User: The surface this nanobody covers is a mostly helical patch of a bacterial DUF3574 domain-containing protein, with prolines set among glutamates and arginines.

Target: MSAGRPAAPALLLGALLAGCAPPRALPAPAPAAQGQVDDRLFFGRSISGGGAVSDEEWRAFVEEVVAPRFPDGMTVWRAEGAWRGADGRTTREPTLVLEVVHPAGAAGDSAVAAIAREYRRRFRQEAVLRVAAPVRMELYR

Starting nanobody: QVQLQESGGGLVQPGGSLRLSCAASGTDFSKSGGGWYRQAPGKERELVASISSKGYTDYAESVEGRFTISRDNVKNTLYLQMNSLKPEDTAMYYCRDFNSGSWGQGTQVTVSS

In silico complex, binder last:
Amino acid sequence: MSAGRPAAPALLLGALLAGCAPPRALPAPAPAAQGQVDDRLFFGRSISGGGAVSDEEWRAFVEEVVAPRFPDGMTVWRAEGAWRGADGRTTREPTLVLEVVHPAGAAGDSAVAAIAREYRRRFRQEAVLRVAAPVRMELYR
Amino acid sequence: QVQLQESGGGLVQPGGSLRLSCAASGTDFSKSGGGWYRQAPGKERELVASISSKGYTDYAESVEGRFTISRDNVKNTLYLQMNSLKPEDTAMYYCRDFNSGSWGQGTQVTVSS
């Protein structure tokens, strides 16, 4: 896990001039950032048996299932998914991608799994693709 | 401005029950929705149960069937009924108001023989 720890600043031990204060030592490195995972879930909008996930249904899903589990934020973008089925043909469908960055660990994994499971149940999906990678996260304020 | 006060935690034997309460002021759970979260020592805070503004309830898989979230709109209070408690449920439990994002200070639940 190559966490995105900030590099420790180099300690500069000063060249001393006669009677001058030494150069200011660099501050101690910040405590190591907690390991972070960039998680992306790919939600196809086509529903088995017909129809599609509407914008209203997506919004309710986010409010009811996603936001309680990732209350600090998320990003969603629209995409087009292309999948090769067992018959060898490519199927295209509108897709919503949910991206969250969260601390590594069982709590985050369980939250992501619960979101994927509920989407599959609610919208009769066979699968939800999850792509996760360790990342360094910084929030500029 | 928004204040959330949890109560009802304590020490209980495995298999026992507790009911947590979260009394709110400065917000309205009937319009905001809310949730219960827990944090065990050394672990990340996790969702236990939520109720949306429209009344949809959702649960962590580890507690489904044992815990029930509810709200009393007259008392502006969010509840968590916890049955069949296990040592793994030991944690500090927090209430959250979804509109404001505010947290309570927490109530400790300890399940041990």
């Amino acid at each position: 896990m190559s966490a995105g720890r900030p590099a420790a600043p180099a300690l500069l031990l000063g060249a001393l001039l006669a009677g001058c204060a030494p150069p200011r030592a660099l501050p101690a490195p910040a405590p190591a950032a907690q390991g972070q995972v960039d998680d992306r879930l790919f939600f196809g909008r086509s529903i088995s048996g017909g129809g599609a996930v509407s914008d209203e249904e997506w919004r309710a899903f986010v409010e009811e299932v996603v936001a309680p589990r990732f209350p600090d934020g998320m990003t969603v973008w629209r995409a087009e998914g292309a999948w090769r089925g067992a018959d060898g043909r490519t199927t295209r469908e509108p897709t919503l991608v949910l991206e969250v960055v969260h601390p590594a660990g069982a709590a985050g994994d369980s939250a992501v799994a619960a979101i994927a499971r509920e989407y599959r149940r609610r919208f009769r999906q066979e699968a939800v693709l999850r792509v996760a990678a360790p990342v360094r996260m910084e929030l500029y304020r | 401005q928004v204040q959330l006060q949890e109560s009802g935690g304590g020490l209980v034997q495995p298999g026992g029950s507790l009911r947590l309460s979260c009394a709110a002021s400065g917000t309205d759970f009937s319009k905001s929705g809310g949730g219960w979260y827990r944090q065990a020592p050394g672990k990340e805070r996790e969702l236990v149960a939520s109720i949306s503004s429209k009344g949809y309830t959702d649960y962590a898989e580890s507690v489904e069937g044992r815990f029930t979230i509810s709200r009393d709109n007259v008392k502006n209070t969010l509840y968590l009924q916890m049955n069949s408690l296990k040592p793994e449920d030991t944690a500090m439990y927090y209430c959250r108001d979804f509109n404001s994002g505010s947290w309570g200070q927490g109530t400790q639940v300890t399940v041990s023989s």

What holds them together?

Model: All structures and binding changes here are computed, not measured. Numbering is sequential along each chain, not by an antibody scheme.

Binder Tyr37, Leu47, Ser50 and Phe98 surround target Pro68. The binder's CDR2 loop meets the charged residues, its Asp58 forming a salt bridge with target Arg69.

User: Is binding gained or reduced with the binder mutations p.Lys54Arg + p.Asp58Asn?

Model: Greatly reduced, by prediction. In CDR2, Lys54 has no steady partner, while Asn58 removes the charge that pairs with target Arg69. No reliable complex emerges to show new contacts.

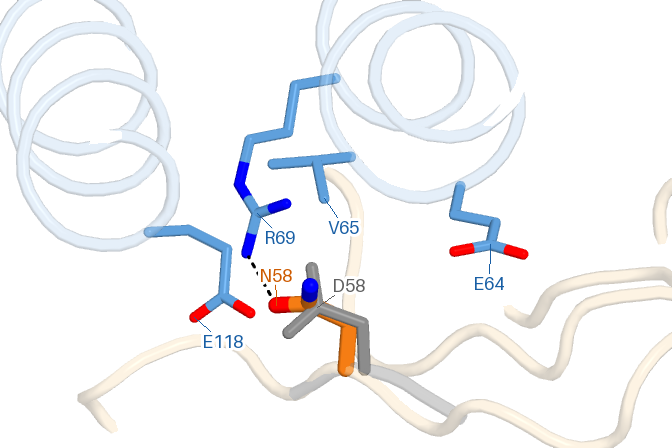
Binder p.Asp58Asn, old side chain gray and new orange, with target Glu64 and Arg69 in blue. Dashes in these pictures mark polar contacts in a single prediction; the text counts only contacts that most of the models share.

User: Will the target be bound less tightly after p.Ser52Glu + p.Asp58Arg + p.Arg96Gly?

Model: Yes, far less tightly, as modelled. CDR3 loses Arg96, which rests on target Pro71. Placement is uncertain, but binder Glu52 and Arg58 could face like charges in target Glu64 and Arg69.

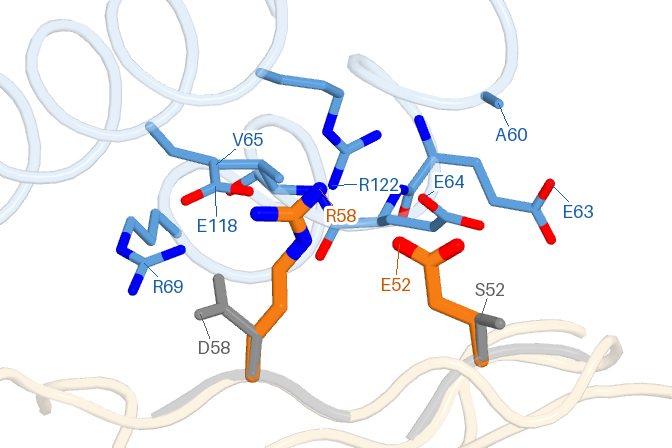
p.Asp58Arg + p.Ser52Glu overlaid on the earlier pose, with target Glu64 and Arg69.

User: Does p.Ser53Thr + p.Tyr59Arg damage the interface?

Model: No, predicted binding benefits, making this the incumbent. The contacts don't explain why. In CDR2, position 53 loses its hydrogen bond to target Glu63, Tyr56 stops packing against target Arg122, and position 59 keeps its backbone bond to target Arg69.

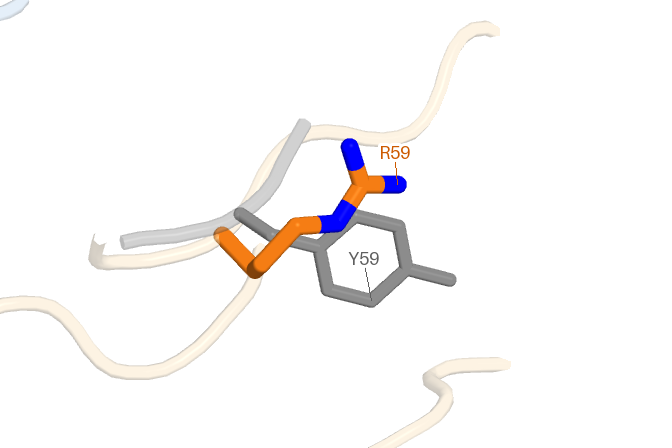
A close-up of binder p.Tyr59Arg.

User: Sort p.Thr53Arg + p.Asp58Asn: stronger binder, weaker binder or no change.

Model: Essentially no predicted change, so the incumbent stays. Binder Arg53 gains a salt bridge to target Glu63, while Asn58 trades one for hydrogen bonds to target Arg69 and the Glu64 backbone. The effects may cancel.

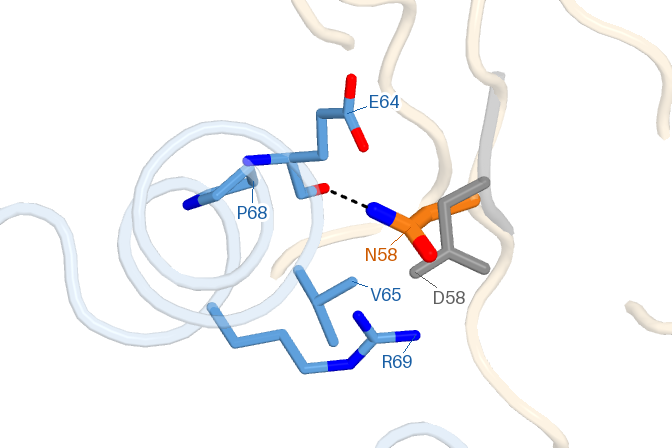
p.Asp58Asn with target Glu64, Pro68 and Arg69.

User: Is p.Tyr56Gly + p.Arg96Ser a gain or a loss?

Model: A large predicted loss, with no dependable placement. Glycine deletes a CDR2 ring that lies against target Glu64 and hydrogen-bonds to target Glu118 and Arg122. Serine probably cannot reach target Pro71.

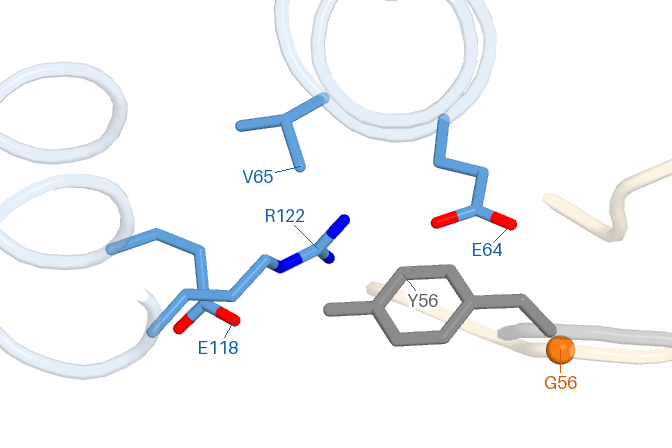
p.Tyr56Gly overlaid on the earlier pose, with target Glu64, Glu118 and Arg122.

User: Is binding gained or reduced with p.Asp58Glu + p.Arg59Ala?

Model: Sharply reduced in the prediction, which leaves the complex unresolved. Both original residues engage target Arg69. Glutamate keeps the charge and alanine the backbone, so altered reach or loop shape may matter.

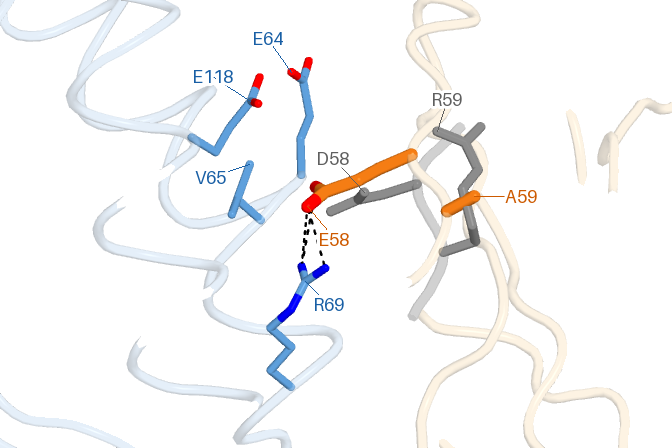
p.Asp58Glu + p.Arg59Ala with target Arg69 and Glu118.

User: Will the target be held less tightly after p.Arg96Lys + p.Phe98Val?

Model: Yes, much weaker binding is expected. The original CDR3 residues cover target Pro71 and Pro68, respectively. No trustworthy arrangement emerges, but aromatic rings stack well on proline, and valine probably covers it poorly.

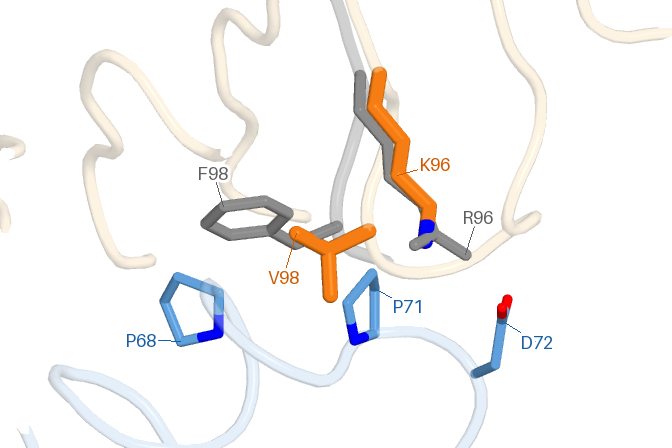
p.Arg96Lys + p.Phe98Val with target Pro68, Pro71 and Asp72.

User: Can you tell whether p.Lys54Arg + p.Asp58Val damages the interface?

Model: Yes, modelled binding suffers. Binder Arg54 only grazes target Ala60 and Glu64. Target Arg69 loses its salt bridge and its bond to the binder's Arg59 backbone, apparently outweighing a new hydrogen bond from binder Ser52 to target Glu64.

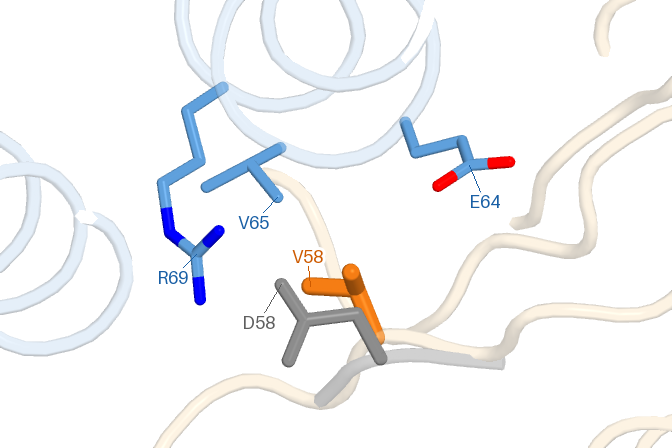
p.Asp58Val with target Glu64, Val65 and Arg69.

User: Which bin fits p.Thr53Arg + p.Lys54Arg + p.Asp58Asn: stronger, weaker or no change?

Model: Stronger, as computed, and the new incumbent. Binder Arg53 and Arg54 form salt bridges with target Glu63 and Glu64, and Asn58 hydrogen-bonds as before, though binder Tyr56 loses its bond to target Arg122 and binder Arg96 leaves target Pro71.

Only Arg54 separates this from the variant that tied, so it earns credit here. Yet p.Lys54Arg + p.Asp58Asn fares badly alongside Ser53 and Tyr59, suggesting that neighbours matter.

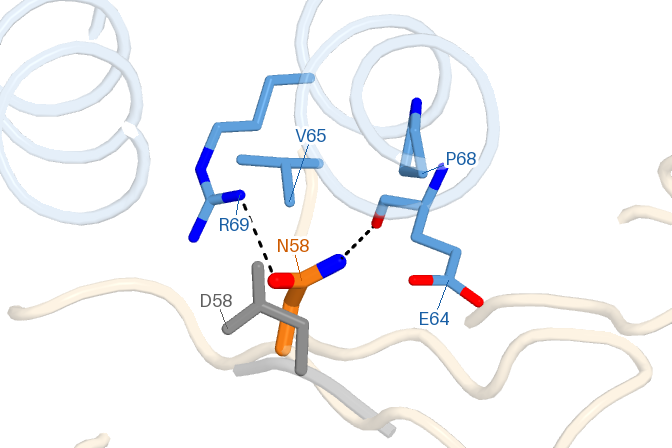
p.Asp58Asn with target Glu64, Val65 and Arg69.

User: In your view, is p.Ser52Tyr + p.Arg54Ile a gain or a loss?

Model: A heavy computed loss, without a settled orientation. Isoleucine cannot keep the salt bridge to target Glu64, and tyrosine may crowd the spot where binder Ser52 nestles against that glutamate.

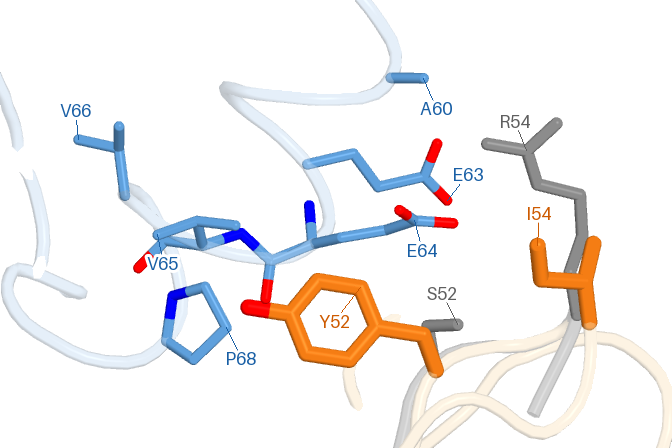
p.Ser52Tyr + p.Arg54Ile overlaid on the earlier pose, with target Glu63 and Glu64.

User: Is binding gained or reduced with p.Tyr56Ile + p.Arg59Gln?

Model: Reduced, by prediction. Binder Ile56 still meets target Glu64 but loses target Val65 and, lacking a hydroxyl, the bond to target Glu118. Binder Asn58 also loses contacts, while position 59 skims target Arg69 either way.

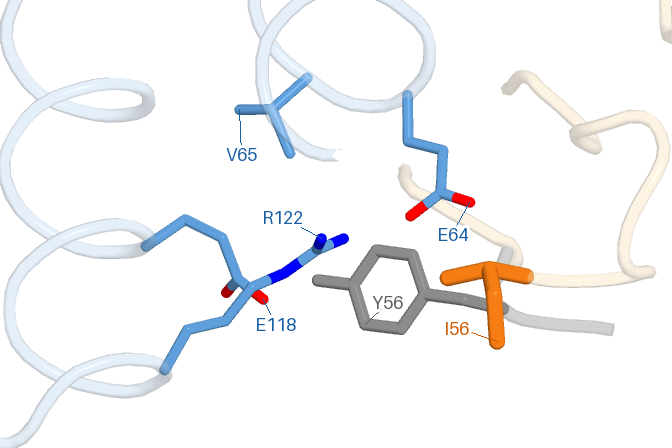
p.Tyr56Ile with target Glu64, Val65 and Glu118.

User: Will the target be bound less tightly after p.Arg53Ser + p.Asn58Asp?

Model: No, about equally tightly in the model, and the incumbent stays. The salt bridge to target Glu63 disappears as the one to target Arg69 returns, plausibly an even trade.

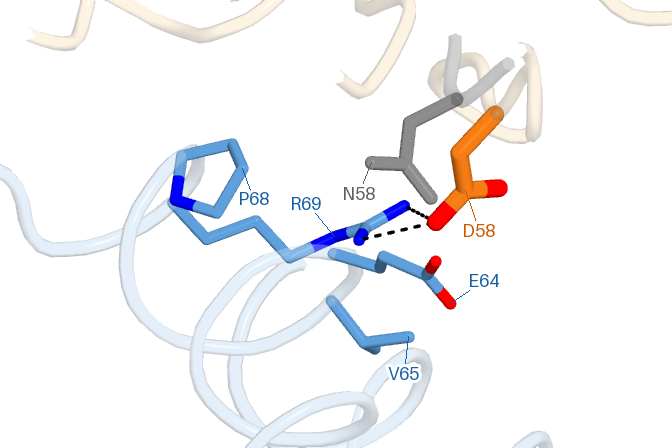
p.Asn58Asp with target Glu64 and Arg69.

User: Does p.Arg53Lys + p.Asn58Phe harm the interface?

Model: Yes, predicted binding suffers badly. Binder Lys53 hardly reaches target Glu63, and Phe58 replaces hydrogen bonds with packing against target Arg69 and Glu118. The binder shifts, perhaps to fit the ring, parting its Ser50 from target Pro68 and its Tyr56 from target Val65.

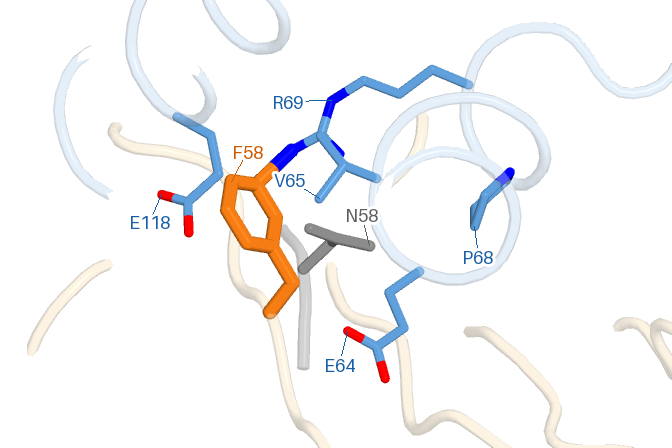
p.Asn58Phe with target Arg69 and Glu118.

User: Sort p.Thr57Ile + p.Asn58Ser as stronger, weaker or unchanged.

Model: A stronger predicted binder, which becomes the incumbent. Binder Ser58 keeps a hydrogen bond to target Arg69, and binder Arg53 adds packing against target Glu63. CDR2 position 57 has no lasting contact before or after. Serine may fit more easily, but neither mutation is tested alone.

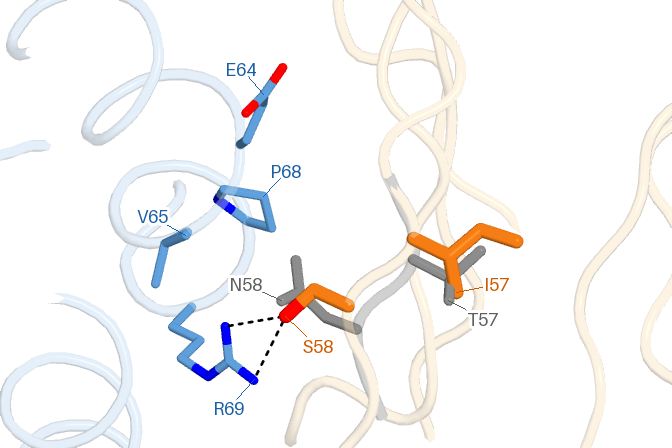
p.Asn58Ser + p.Thr57Ile with target Glu64 and Arg69.

User: Is p.Arg54Tyr + p.Ser58Tyr + p.Arg96Val a gain or a loss?

Model: A large modelled loss. The replaced residues hold target Glu64, Arg69 and Pro71, respectively. Lost charge and added bulk are plausible causes, though the new arrangement is uncertain.

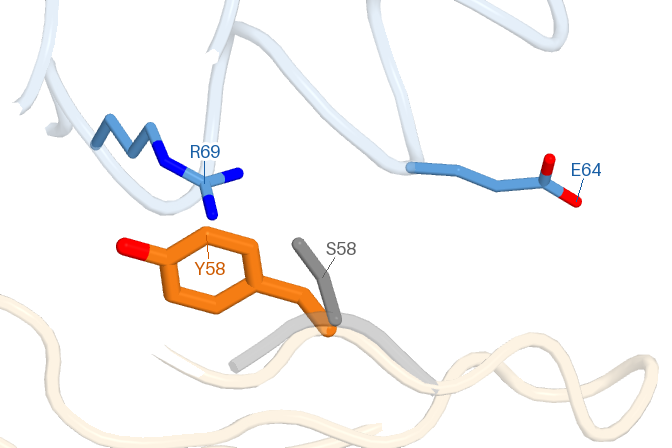
p.Ser58Tyr overlaid on the earlier pose, with target Glu64 and Arg69.

User: Is binding gained or reduced with p.Ser50Asp + p.Tyr56Arg + p.Arg96Ser?

Model: Greatly reduced, as computed, with no convincing complex. In CDR2, Asp50 would press a charge against nonpolar target Pro68, and Arg56 might repel target Arg122, a partner of the tyrosine. The side chain covering target Pro71 also goes.

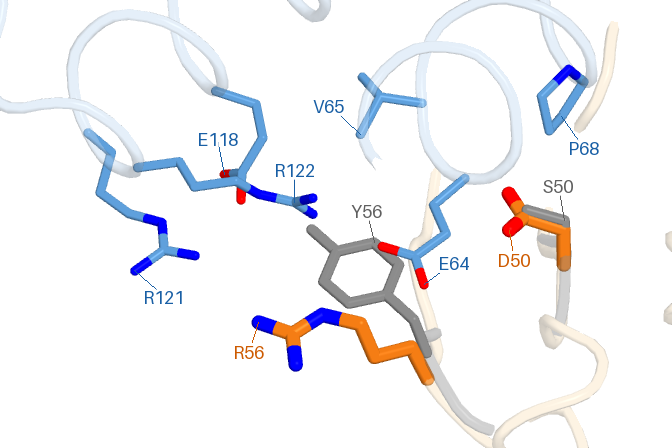
p.Tyr56Arg + p.Ser50Asp overlaid on the earlier pose, with target Pro68 and Arg122.

User: Will the target be held less tightly after p.Arg53Ser + p.Ile57Lys?

Model: Yes, less tightly, by prediction. Binder Ser53 offers target Glu63 a hydrogen bond instead of a salt bridge and packing, and binder Tyr56 loses target Val65. Lys57 finds no steady partner but could contribute indirectly.

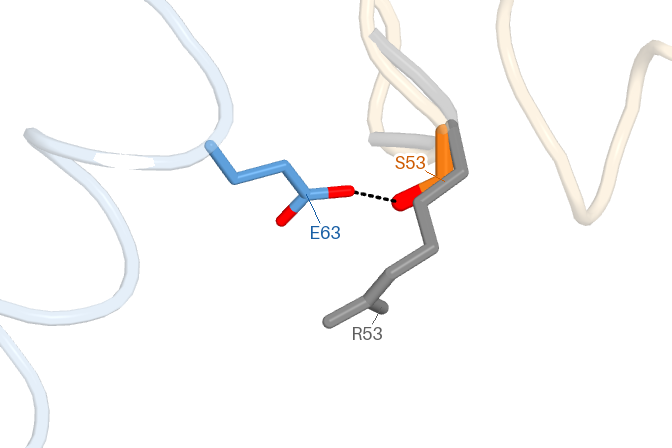
p.Arg53Ser with target Glu63.

User: Which design is best overall?

Model: The one carrying p.Ser53Arg + p.Lys54Arg + p.Thr57Ile + p.Asp58Ser + p.Tyr59Arg. It is predicted to bind far better than the start, with a confidently modelled interface.

Final nanobody: QVQLQESGGGLVQPGGSLRLSCAASGTDFSKSGGGWYRQAPGKERELVASISRRGYISRAESVEGRFTISRDNVKNTLYLQMNSLKPEDTAMYYCRDFNSGSWGQGTQVTVSS

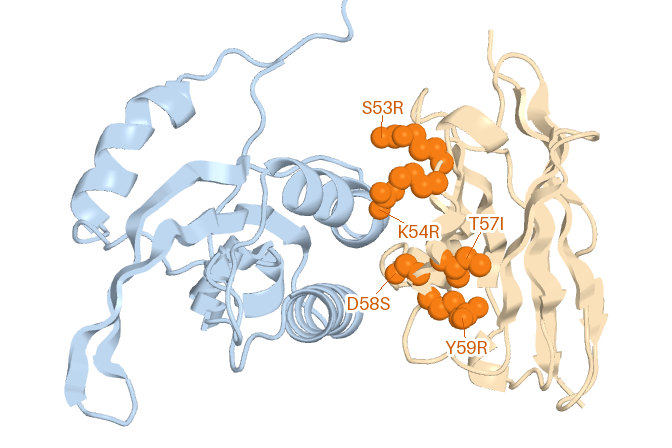
The final complex, target pale blue and binder pale orange, with changed side chains as orange spheres.

User: What does this target want from a binder?

Model: The predictions favor enclosing target Pro68 with binder Tyr37, Leu47, Ser50 and Phe98, and covering target Pro71 with Arg96. Every variant replacing Arg96 fares much worse, though always with other mutations. Framework Glu61, never varied, pairs with target Arg117.

In CDR2, they favor arginines at 53 and 54 for target Glu63 and Glu64, a small residue at 52, and tyrosine at 56 for both packing and hydrogen bonds. Position 58 suits a short polar partner for target Arg69: serine, asparagine or aspartate, depending on its neighbours. Judging from combined mutations, they disfavor long or nonpolar side chains at 58, acidic ones at 50 or 52, and losing the rings at 56 or 98.